# Design review: a nanobody against the helical face of ZapA

The site on cell division protein ZapA from Minwuia posed a mixed chemical problem. Methionines and leucines lay beside charged side chains on a helical surface bordered by a loop, so a binder had to cover greasy groups without stripping nearby charges of water and leaving them unpaired. All structures and binding outcomes here came from prediction, not measurement.

Target sequence: MPHVTVSINGRDHVIGCGEGEEDRVRQLAAFVDKRATELVDGGMKVPDARLMMMTALMIADELATAYEELDAARAGGGSDGEANDGRAREIADRLEALAERMESFSSTG

Starting nanobody (VHH): QVQLQESGGGLVQAGGSLRLSCAVSGITVSRSILYWYRQAPGKQRELVAIILRGGVTFYADSAKGRFTISRDNTKNTVYLQMDNLKPEDTAVYYCNAEGDGVNYWGQGTQVTVSS

A model of the two together, with the target as the first chain:
Amino acid sequence: MPHVTVSINGRDHVIGCGEGEEDRVRQLAAFVDKRATELVDGGMKVPDARLMMMTALMIADELATAYEELDAARAGGGSDGEANDGRAREIADRLEALAERMESFSSTG
Amino acid sequence: QVQLQESGGGLVQAGGSLRLSCAVSGITVSRSILYWYRQAPGKQRELVAIILRGGVTFYADSAKGRFTISRDNTKNTVYLQMDNLKPEDTAVYYCNAEGDGVNYWGQGTQVTVSS
Repeated sequence: MPHVTVSINGRDHVIGCGEGEEDRVRQLAAFVDKRATELVDGGMKVPDARLMMMTALMIADELATAYEELDAARAGGGSDGEANDGRAREIADRLEALAERMESFSSTG
Repeated sequence: QVQLQESGGGLVQAGGSLRLSCAVSGITVSRSILYWYRQAPGKQRELVAIILRGGVTFYADSAKGRFTISRDNTKNTVYLQMDNLKPEDTAVYYCNAEGDGVNYWGQGTQVTVSS
């Protein structure tokens, strides 16, 4: 199994991936790192667990918006936007709950 | 084509309040991440507040409890309410809108807090 080393907020992580997926993992990690470092470089001095929760919420927010835009483009008209909003909220809610669990594991900070 | 224009800056005494506005055209604030930054003379630009597309807000420690970011989607405008101002809040304040991975900056508005 291939492994890649990625850096998120100045810390290295070794991540296993499928063969041929190394560049995808690097791209995903770079996206996460960009969001995390924007917060730190902006002067938000928070513990790592809280930083990762904030980063995850920024990503979930962008994902929810992307799903709304995609569904609107596919529907072309007459489609029920309420169903799309509910799905995006469910995804965002699940990600927020995960981030809170991660913050409680790191309880100091 | 995309334009951000800050307003509402000025001179204010310590303990006072100001409300900054950032009028946005060419992109929609409800589909953007909105930021307020500030830069004091001789210092690095620093993040003050963020409002996400879904309305979640984050604040720098220096702003928490005193500043409030908000937006009015019908006016396509983002605001920064600044209360209990201190001399160390003196800076040029910039709004920034991020849409489709691209960041757009305003020209900035000067806030000066006298003791």

Numbering runs sequentially along each chain rather than by an antibody scheme. A script chose the edits and applied them to the best design so far, called the parent sequence.

## CDR2 and the charged rim

With I33L+I50W+G54Q, the binder was predicted to bind about as well as the parent sequence. In CDR2, I50 had rested against target M44, whereas the larger W50 reached target L39 and M54. Q54 kept the backbone hydrogen bond to target D61 and added hydrogen bonds to target T65 and E68, while CDR1 position 33 stayed peripheral. Binder R53 lost its packing against target D61. The new contacts brought no net gain, and the edits were dropped.

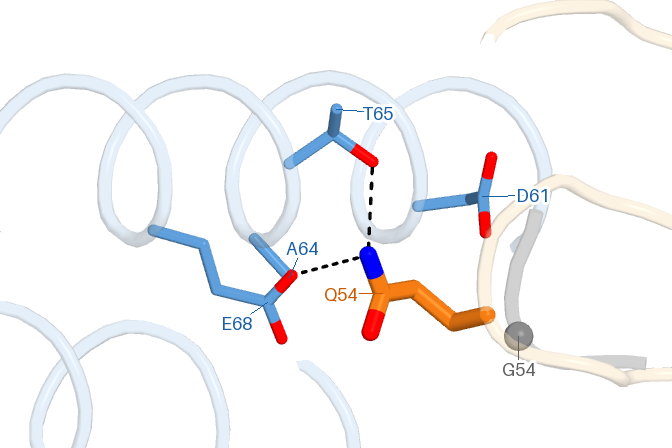
G54Q is shown with target D61, A64, T65 and E68, with the old side chain gray, the new one orange and target residues blue. These views use one predicted model apiece and draw its polar contacts as dashes; only those that persist from model to model count as bonds in the text.

When G54A+D100R was introduced, predicted binding held steady. A54 preserved the backbone bond to target D61. In CDR3, R100 turned a like-charge approach to target E69 into a salt bridge, but it sat near target R94, and binder R31 lost its own bridge to E69. These effects may have cancelled, and the parent sequence stayed.

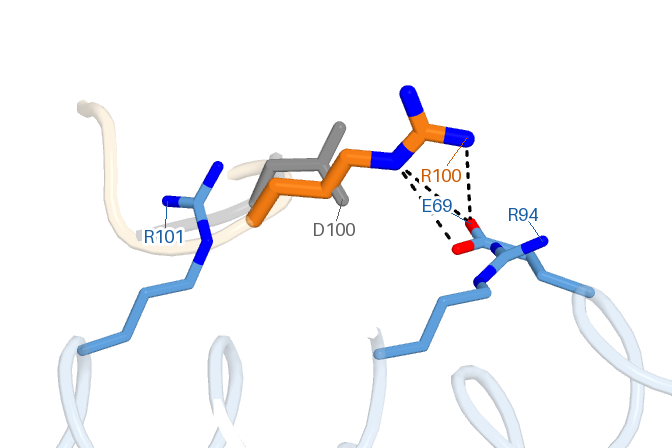
D100R is shown with target E69, R94 and R101, with the old binder laid onto the new pose.

## The CDR2 turn and neighboring CDR1

The L52F+Y59F edits lowered predicted binding. Binder L52 had nestled against target L57, M58 and D61, while binder Y59 only grazed target M44. The variant could not be placed reliably, so its contacts were unknown. An aromatic ring may have fitted poorly in the leucine's space.

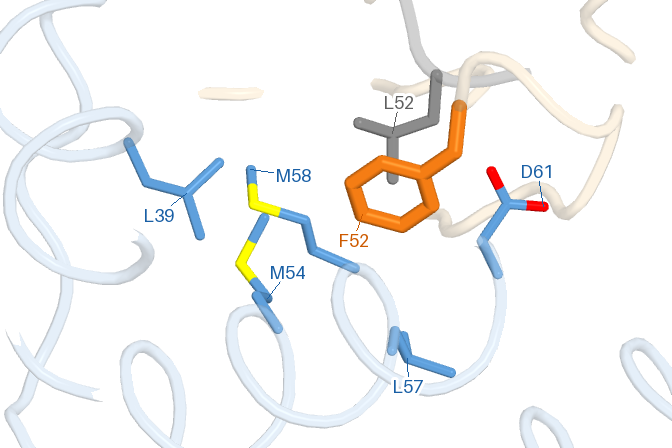
L52F is shown with target L39, M54, L57, M58 and D61.

Given Y35E+L52E+G54A, the binder was expected to bind far worse, and no dependable pose emerged. Binder Y35 had only brushed target R35 and M58. Glutamate at binder position 52 would have put a negative charge against hydrophobic side chains and the acidic target D61, a plausible cost that this variant did not isolate.

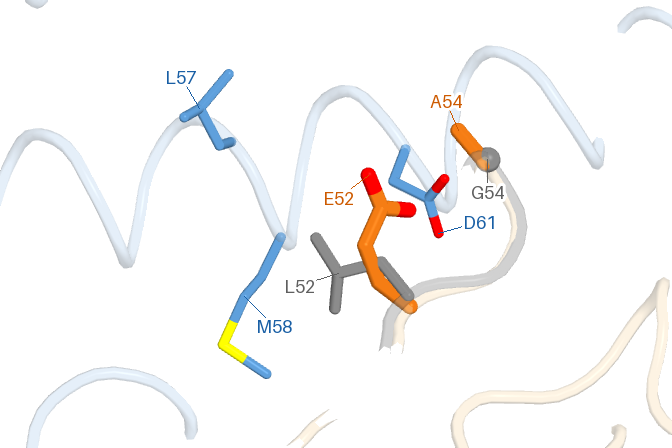
L52E+G54A is shown on the earlier design's pose with target L57, M58 and D61.

When Y35M+R53H entered the parent sequence, computed binding declined sharply. Binder R53 had formed a salt bridge and a backbone hydrogen bond with target D61 and lain against target T65. Histidine, shorter and mostly neutral, was unlikely to reproduce those contacts, but the pose was too uncertain to assign the loss to either edit.

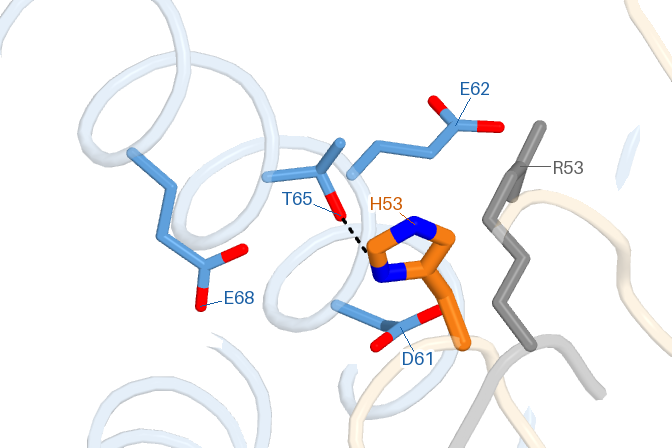
R53H is shown with target D61, E62, T65 and E68.

The L52V+R53T pair reduced modelled binding. Both original side chains had leaned on the helix around target D61, and their replacements had no trustworthy placement. Valine and threonine are shorter and branch next to the backbone, which may have cost reach or strained the turn.

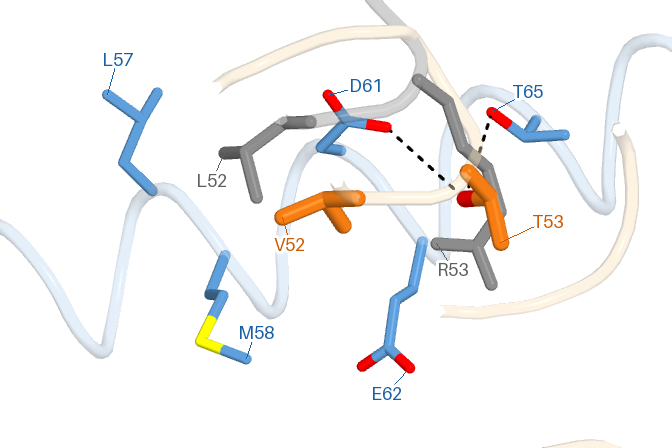
L52V+R53T is shown with target L57, M58, D61, E62 and T65.

With R31K+I33N+L52H, the binder was predicted to bind far worse, and its position on the target was unresolved. Lysine retained the charge that binder R31 had paired with target E69. The other edits put polar groups in place of hydrocarbon near target M58, which probably mattered more at the closely packed binder position 52 than at the marginal 33.

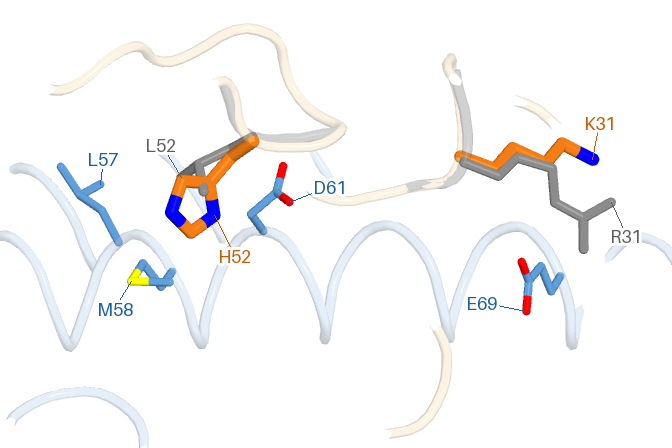
R31K+L52H is shown on the earlier design's pose with target L57, M58, D61 and E69.

## The CDR2 strands and the methionine patch

On introduction of Y35F+F58A, predicted binding fell steeply. Binder F58 had covered target M54 and L57, and alanine removed its ring, whereas binder Y35 lost only a hydroxyl. Lost hydrophobic cover seemed the likelier cause, although no reliable structure showed it.

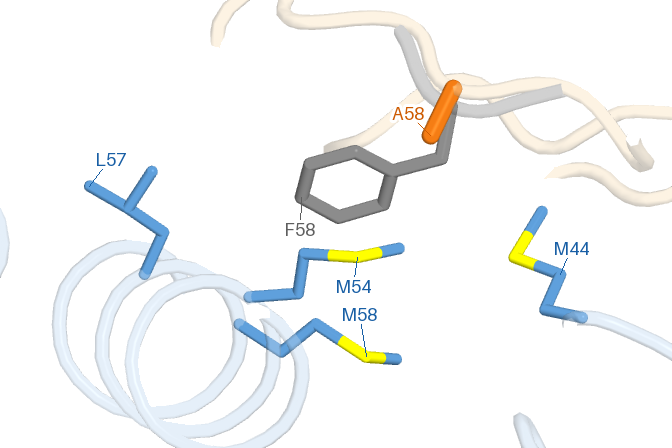
F58A is shown on the earlier design's pose with target M44, M54, L57 and M58.

Here Y35K+I50V+F58Y lowered computed binding and left the pose in doubt. In the parent's arrangement, these edits would have brought a charge near target M58, shortened the side chain touching target M44, and added a hydroxyl near target M54. Any of them could have suited the methionines poorly.

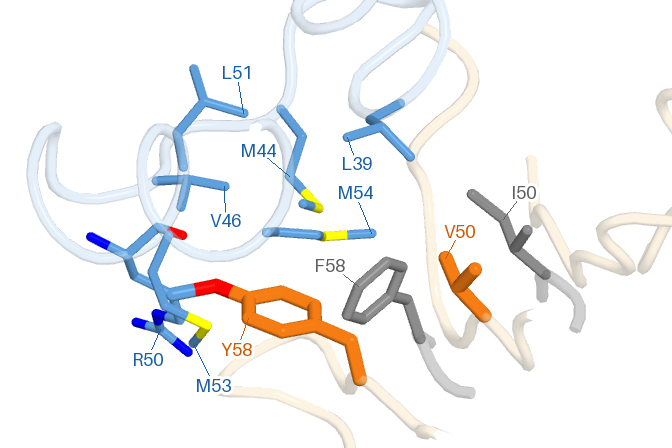
I50V+F58Y is shown with target L39, M44, V46, R50, L51, M53 and M54.

Given I33P+I50L+F58H, the binder was expected to bind far worse. No credible complex showed what became of the contacts with target M44, M54 and L57. Histidine made binder position 58 more polar, and proline may have distorted CDR1. The starting design remained the parent sequence.

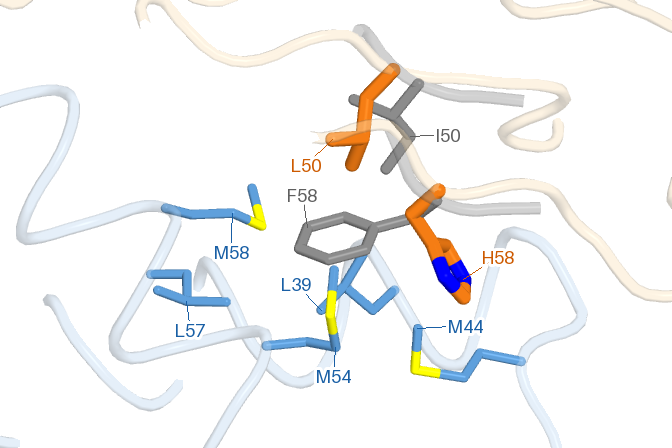
I50L+F58H is shown with target L39, M44, M54, L57 and M58.

When R53S+F58L was introduced, predicted binding improved greatly. Binder S53 gave up the salt bridge but hydrogen-bonded to target D61 and T65 and kept the backbone bond. Binder L58 still met target M54, though it no longer packed against target L57. The binder's own framework D61 also gained a backbone-to-backbone hydrogen bond with target K45 and packed against target V46. The pair may have let the framework settle onto the target loop. Both edits were carried forward.

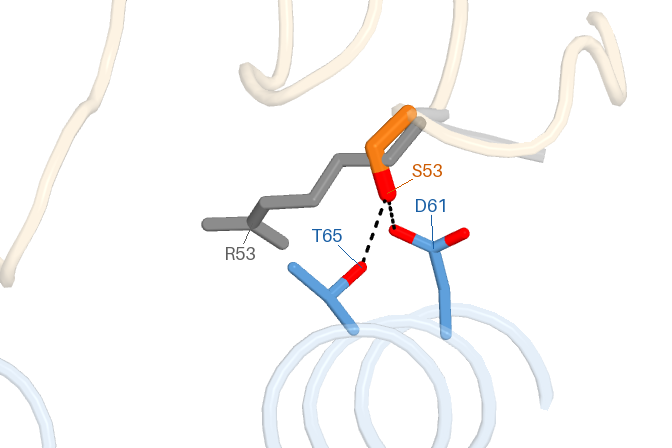
R53S is shown with target D61 and T65, with the old binder laid onto the new pose.

## The CDRs along the target helices

The L58K+E98T+D100R edits sharply lowered predicted binding relative to the new parent sequence. Lysine put a charge where leucine had met target M54, and threonine removed the carboxylate that had paired with target R35. Binder D100 had held no consistent contact. With no dependable pose, either lost interaction remained a plausible cause.

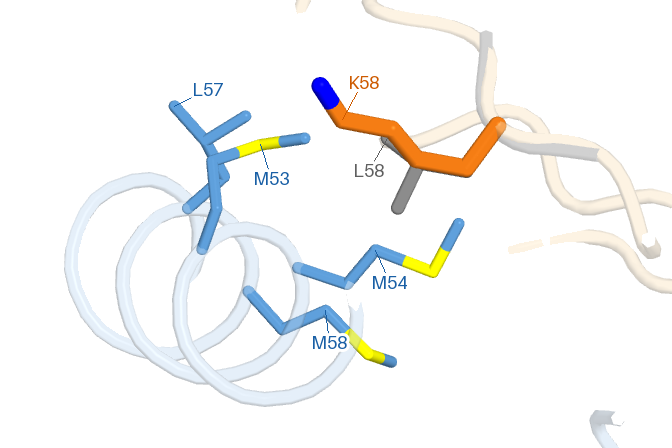
L58K is shown on the earlier design's pose with target M53, M54, L57 and M58.

With S53T+G54N+Y59R, the binder was computed to bind far worse. Yet T53 kept serine's hydrogen bonds to target D61 and T65, and N54 added one to target D61. Binder R59 exchanged tyrosine's glancing contacts with target M44, V46 and M54 for a backbone hydrogen bond to target R50. These contacts did not explain so large a decline.

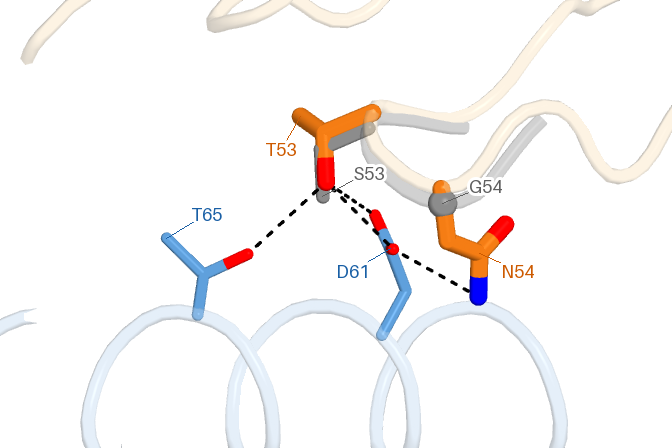
S53T+G54N is shown with target D61 and T65.

When L52A+L58I entered the parent sequence, predicted binding dropped steeply and the pose became uncertain. Alanine removed most of the side chain that had rested on target L57, M58 and D61, a likely cost. Isoleucine kept the hydrophobic character facing target M54 but changed its shape, and may also have contributed.

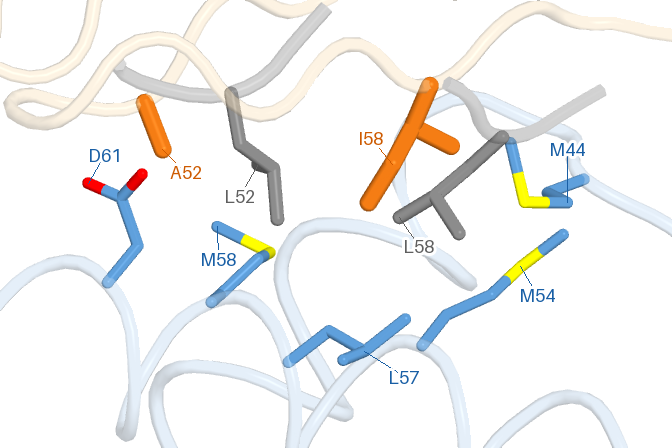
L52A+L58I is shown with target M44, M54, L57, M58 and D61.

Here R31A+S53R+G54A raised modelled binding. Binder R31 had by then only skimmed target E69, and A31 made no lasting contact. R53 recovered its salt bridge to target D61 and its packing against target T65, despite lying near the like-charged target R35. A54 kept the backbone bond to target D61. The restored bridge may have helped, but no edit was isolated, and all three were carried forward.

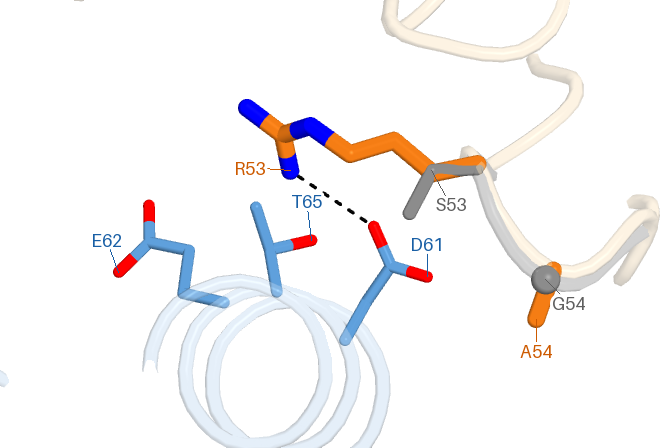
S53R+G54A is shown with target D61, E62 and T65.

Given I33Y+I50F+L52G, the binder was expected to bind far worse, and it could not be placed with confidence. Rings replaced the isoleucines that had grazed target M58 and rested on target M44, while glycine left no side chain to meet target L57, M58 and D61. Lost packing or added bulk could have been responsible, and the parent sequence stayed.

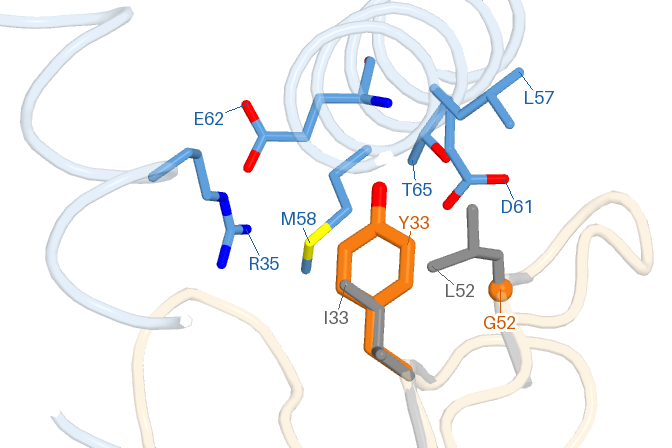
I33Y+L52G is shown on the earlier design's pose with target R35, L57, M58, D61, E62 and T65.

## The whole interface

The best design differed from the start by R31A+G54A+F58L. It was predicted to bind far better than the starting nanobody, with moderate confidence in its interface.

Final nanobody: QVQLQESGGGLVQAGGSLRLSCAVSGITVSASILYWYRQAPGKQRELVAIILRAGVTLYADSAKGRFTISRDNTKNTVYLQMDNLKPEDTAVYYCNAEGDGVNYWGQGTQVTVSS

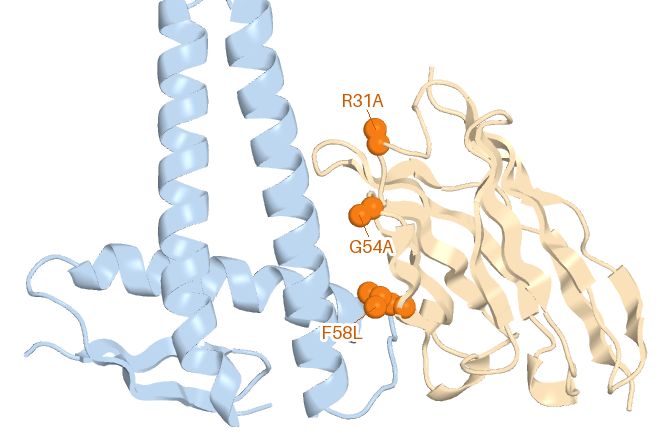
The final complex is shown with the target pale blue, the binder pale orange and the R31A+G54A+F58L side chains as orange spheres.

The predictions favored a hydrophobic center built on CDR2, with binder L52 against target L57 and M58, L58 against target M54, and I50 against target M44. Beside it, they favored a polar partner for target D61 at binder position 53, either arginine or serine, and accepted glycine or alanine at 54. Binder Y35 added cover on target M58, framework L47 and D61 held the target loop through backbone hydrogen bonds, and CDR3 E98 paired with target R35.

Every variant that replaced binder L52 or Y35 was predicted to bind worse, as was every one with a tiny, polar, charged or beta-branched side chain at binder position 58, although each carried other edits too. Extra polar contacts at the rim brought no evident gain. The predictions thus favored keeping leucine at binder positions 52 and 58, keeping target D61 and R35 paired, and avoiding charge over the methionine patch.